# Designing an antibody Fv against an Arthrobacter HPt domain-containing protein

Target sequence: MIAVFDVAVFDRLIDDLDSRVIALNFLRDFTEMLDDRMNAIEQALKAESFDESLRSLHSLRASAAMIGARQLDASTTLALETKHFEATAIGPLVRKLQGQADLFRTASARIATLDDSVEHHANARRRA

Starting Fv, numbered sequentially along each chain: VH: QVQLQESGPGLVAPSQSLSITCTVSGFSFPDHSINWVRQPPGKGLEWLGMIDDLAVVSYNSALKSRLSISKDNSKSQVFLKMNSLHTDDTARYYCARAEEEVIVYWGQGTTLTVSS VL: DIVLTQSPASLSASVGETVTITCRASGNIKDKLAWYQQKQGKSPQLLVYYASNLEDGVPSRFSGSGSGTQYSLKINSLQPEDFGSYYCQHNEGFYRTFGGGTKLEIK

All structures and outcomes here come from computational prediction, and none has been tested experimentally.

## Round 1: light N53K

Light N53K ranks worse than the starting design, our first template. Neither side chain makes a lasting target contact from this CDR-L2 position, but the pose shifts, and heavy E99 and light E55 lose their salt bridges to target R125. An added positive charge may be unwelcome near that arginine, though any effect is indirect.

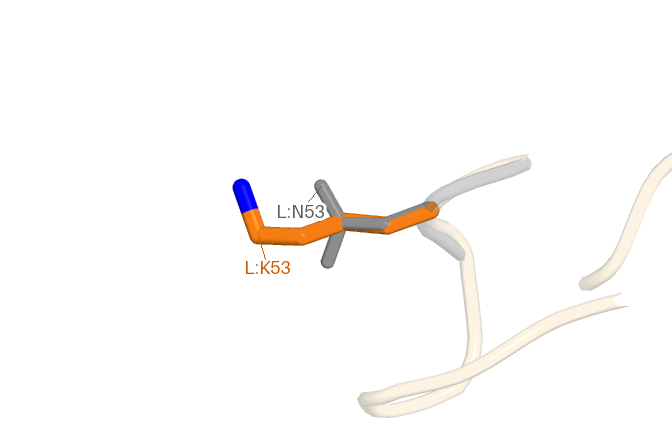
Light N53K, with the old binder overlaid on the new pose, has no target residue near enough to draw; close-ups show old side chains gray, new ones orange and target residues blue. Dashes in these pictures mark polar contacts in a single prediction; only those that persist from model to model count as bonds in the text.

## Round 2: heavy V57L

Heavy V57L is predicted to impair binding severely. In CDR-H2, V57 rests against target A3 and D6 while its backbone hydrogen-bonds to those of target F5 and V7, much like paired strands. With leucine, the complex cannot be placed reliably. Valine favors an extended backbone, and its compact shape may matter here too.

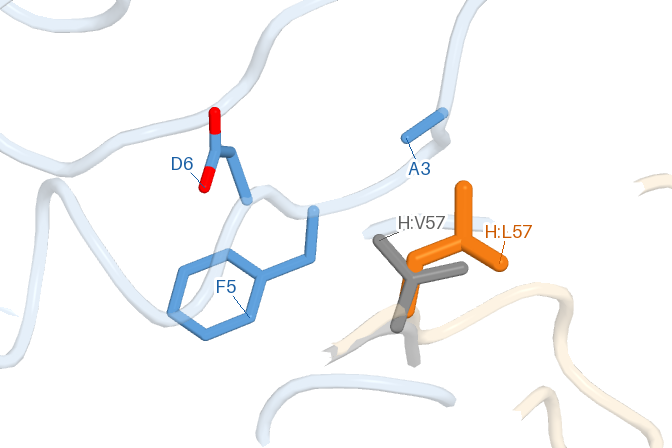
Heavy V57L with target A3, F5 and D6.

## Round 3: heavy S58R

Heavy S58R leaves the ranking essentially unchanged, so the template stays. The CDR-H2 serine only grazes target V7, whereas arginine lies against it. Heavy E100 gains a hydrogen bond to target H121, and light D31 and K32 reach target V118 and D116, respectively. However, light F94 loses target L114 and light Y95 loses target V7, so gains and losses may cancel.

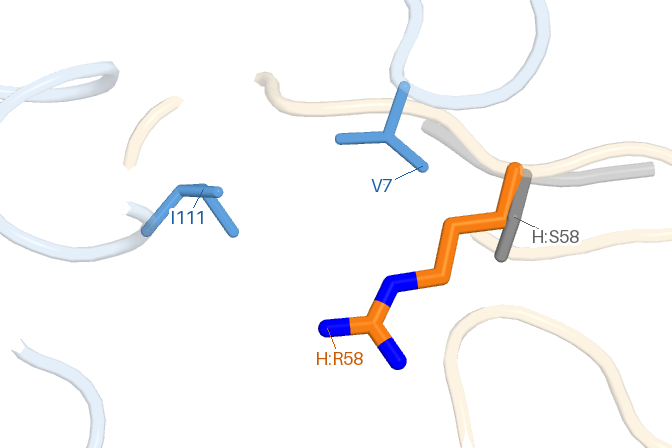
Heavy S58R with target V7 and I111.

## Round 4: heavy A55R

Heavy A55R is a far poorer predicted binder. This CDR-H2 alanine nestles against target M1 and V4 and forms a backbone hydrogen bond with the latter. The arginine variant has no dependable binding position. With the backbones so close, there is probably little room for a long, charged side chain.

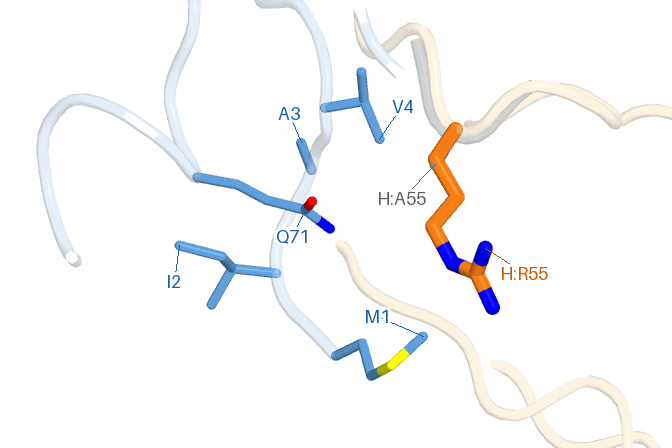
Heavy A55R with target M1, I2, A3, V4 and Q71.

## Round 5: light E55Q

Light E55Q ranks about level with the template and is not kept. Neutralizing this CDR-L2 glutamate removes its salt bridge to target R125, and as the pose shifts, heavy E99 loses its bridge too. These pairings therefore seem dispensable, and their loss alone is unlikely to explain round 1.

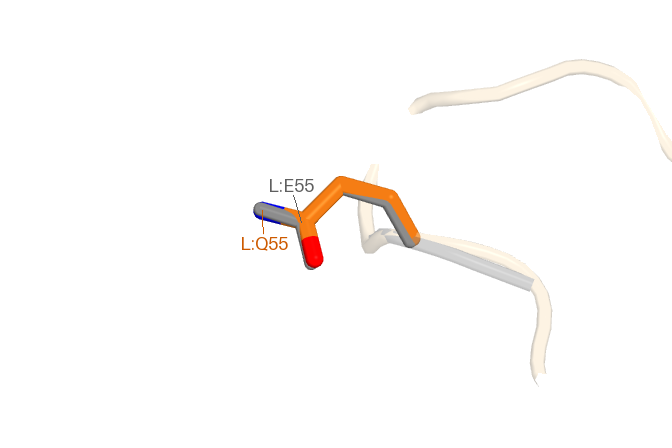
Light E55Q, with the old binder overlaid on the new pose and no target residue within drawing range.

## Round 6: heavy P30T+V57I, light E92Y

Heavy P30T+V57I with light E92Y is expected to hurt badly. Heavy P30 in CDR-H1 and light E92 in CDR-L3 have no persistent target contacts, while heavy V57 pairs with the target's N-terminal segment. The variant's placement is uncertain. Round 2 makes heavy V57I a suspect, since isoleucine also adds bulk, but the replacements cannot be separated.

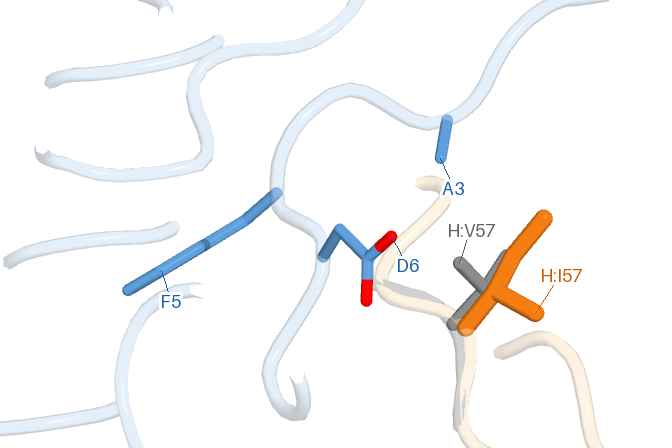
Heavy V57I with target A3, F5 and D6.

## Round 7: heavy D53W+V102Y, light G93M

The combination of heavy D53W+V102Y and light G93M ranks far worse. Heavy D53 in CDR-H2 forms a salt bridge with target R110 that tryptophan cannot make. Heavy V102 in CDR-H3 and light G93 in CDR-L3 have no regular target partners. No reliable complex emerges, and either the lost charge or the added bulk could be responsible.

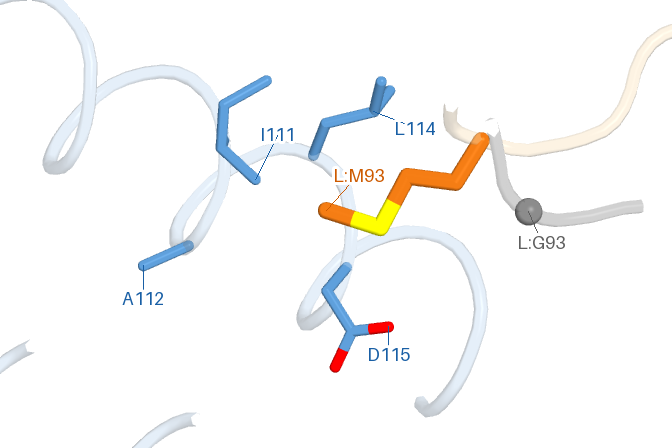
Light G93M with target I111, A112, L114 and D115.

## Round 8: heavy D52E

Heavy D52E is predicted to impair binding greatly. This CDR-H2 aspartate also forms a salt bridge with target R110. Glutamate keeps the charge and adds just one methylene, yet the Fv no longer docks convincingly. The site apparently needs its carboxylate at a particular distance from the backbone.

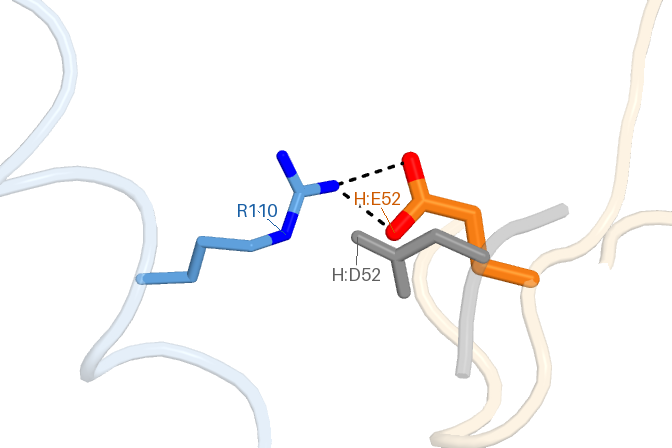
Heavy D52E with target R110.

## Round 9: heavy S58G+E101T, light G93I

Heavy S58G+E101T plus light G93I gives a much poorer predicted binder. In the template, heavy S58 brushes target V7, heavy E101 in CDR-H3 brushes target H121, and light G93 has no stable contact. Such faint contacts do not explain why the variant lacks a trustworthy pose. Glycine might loosen CDR-H2, or isoleucine might strain CDR-L3, but neither is tested alone.

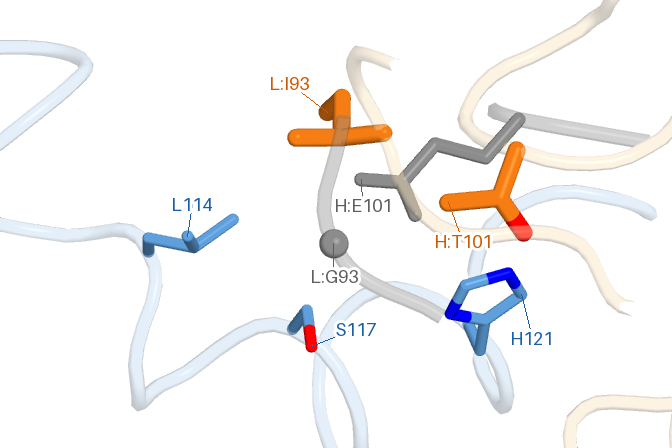
Light G93I and heavy E101T, overlaid on the template's pose, with target L114, S117 and H121.

## Round 10: heavy L54F

Heavy L54F is expected to hurt. Phenylalanine touches the same target residues as the CDR-H2 leucine: T106, A107 and R110. Its neighbors pay, however, with heavy D53 losing its salt bridge to target R110 and heavy A55 losing contact with target M1. The rigid ring probably nudges the loop out of its fit.

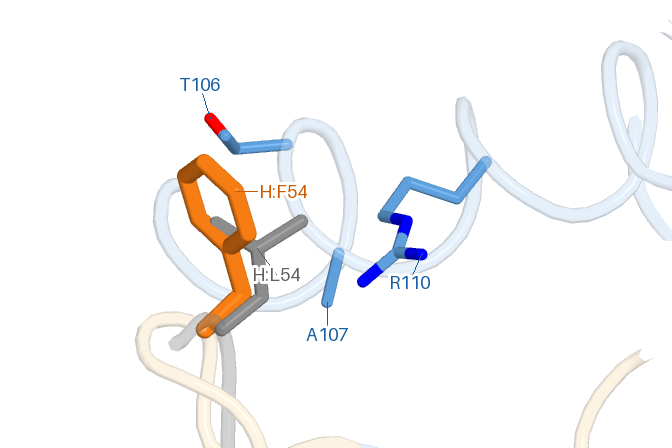
Heavy L54F with target T106, A107 and R110.

## Round 11: heavy E99D+E101D, light Y49E

Heavy E99D+E101D with light Y49E ranks better and becomes the template. Previously, heavy E99 in CDR-H3 formed a salt bridge with target R125, light framework Y49 leaned on that arginine, and heavy E101 skimmed target H121. In the shifted pose, none of the new side chains holds a contact, and light E55 also loses its bridge to target R125. The contacts do not explain the gain, and no single replacement can take the credit.

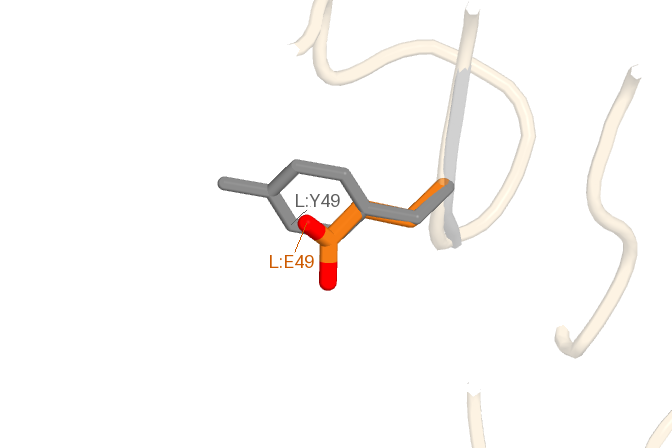
Light Y49E, with the old binder overlaid on the new pose and no target residue close enough to show.

## Round 12: light Y95W

With light Y95W, the design ranks far worse than the new template. The CDR-L3 tyrosine sits against target V7 and D11 and hydrogen-bonds to the aspartate. Tryptophan still touches target D11 but loses both the hydrogen bond and target V7, which heavy S58 also stops contacting. Tyrosine's hydroxyl and narrower ring both seem to suit this spot.

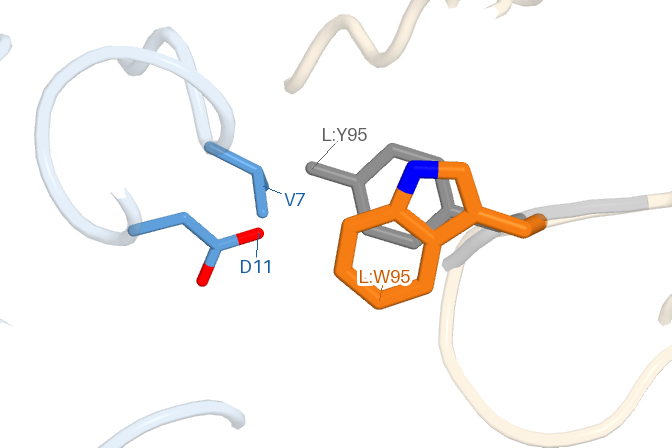
Light Y95W with target V7 and D11, the old binder overlaid on the new pose.

## Round 13: light D31F

Light D31F is a poorer predicted binder. The CDR-L1 aspartate has no consistent target partner, while phenylalanine reaches target H120. That added contact does not account for the decline, though leaving a hydrophobic ring partly exposed could be costly.

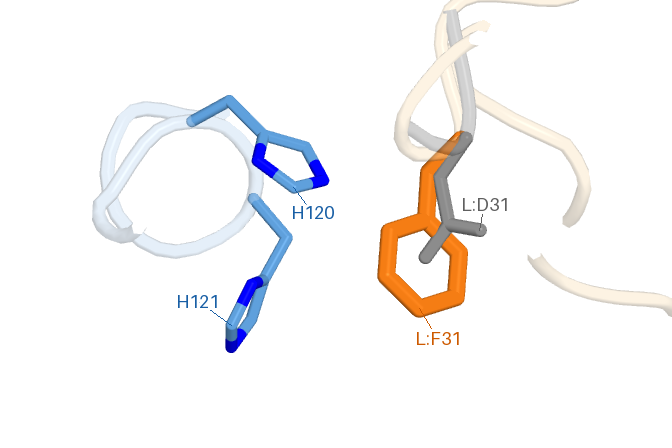
Light D31F with target H120 and H121, the old binder overlaid on the new pose.

## Round 14: heavy D31R

Heavy D31R is predicted to improve binding and is carried forward. The CDR-H1 aspartate makes no sustained contact, whereas arginine lies against target R110. Despite their like charges, arginines can stack, especially with acidic residues nearby. The pose also shifts: heavy E100 meets target A124, and light E49 and E55 form salt bridges with target R125. The benefit may come from this rearrangement as much as from the direct contact.

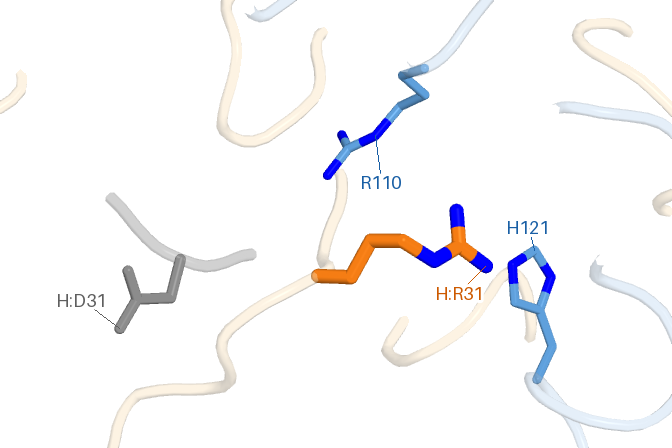
Heavy D31R with target R110 and H121, the old binder overlaid on the new pose.

## Round 15: heavy V56I

Heavy V56I is expected to help, and it joins the template. Isoleucine retains the CDR-H2 valine's contacts with target F5 and A107 and extends to target R110 and I111, although heavy A55 loses target M1. The extra carbon probably fills hydrophobic space while preserving the beta-branching that suits an extended backbone.

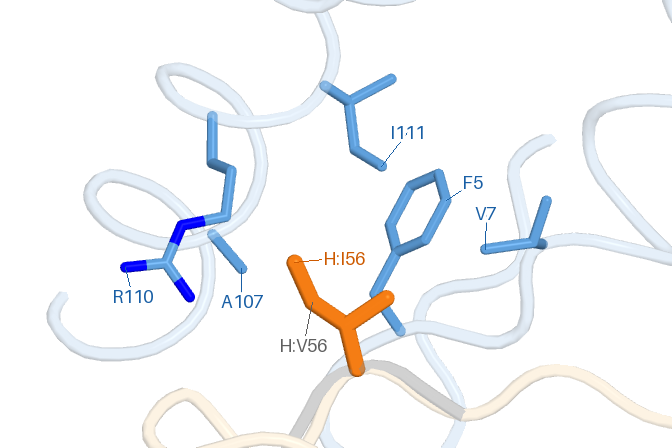
Heavy V56I with target F5, V7, A107, R110 and I111.

## The final design

The best design carries heavy D31R+V56I+E99D+E101D and light Y49E. It ranks far better than the start, with a confidently modelled interface.

Final sequences: VH: QVQLQESGPGLVAPSQSLSITCTVSGFSFPRHSINWVRQPPGKGLEWLGMIDDLAIVSYNSALKSRLSISKDNSKSQVFLKMNSLHTDDTARYYCARADEDVIVYWGQGTTLTVSS VL: DIVLTQSPASLSASVGETVTITCRASGNIKDKLAWYQQKQGKSPQLLVEYASNLEDGVPSRFSGSGSGTQYSLKINSLQPEDFGSYYCQHNEGFYRTFGGGTKLEIK

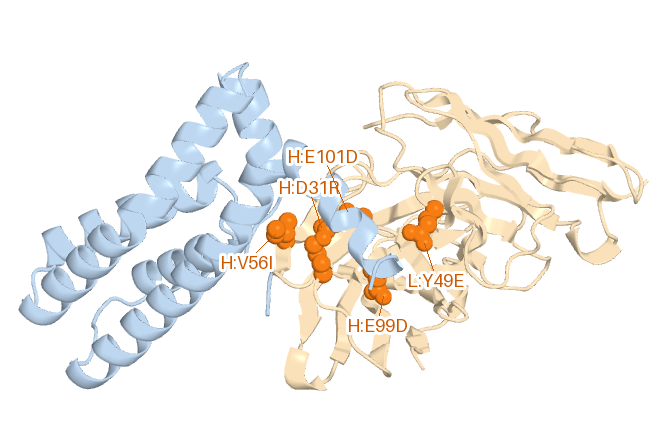
The final complex, with the target pale blue, the binder pale orange and side chains that differ from the start as orange spheres.

## What this target wants

The predictions favor a closely fitted CDR-H2 whose backbone pairs with the target's N-terminal segment. That means small alanine at heavy 55, isoleucine at heavy 56 and valine at heavy 57. Around target R110, they favor short acidic side chains at heavy 52 and 53, leucine at heavy 54 and arginine at heavy 31.

In CDR-L3, light F94 covers target V7, R110, I111 and L114, though it is never varied, and light 95 prefers a tyrosine that hydrogen-bonds to target D11. Acidic light E49, E55 and D56 meet target R125 and R126, but the R125 bridges track the ranking inconsistently and look secondary.

The predictions argue against enlarging heavy 52, 54, 55 or 57, and against tryptophan at light 95, lysine at light 53 or phenylalanine at light 31. Replacing light G93 also deserves caution, although it is only tried alongside other changes.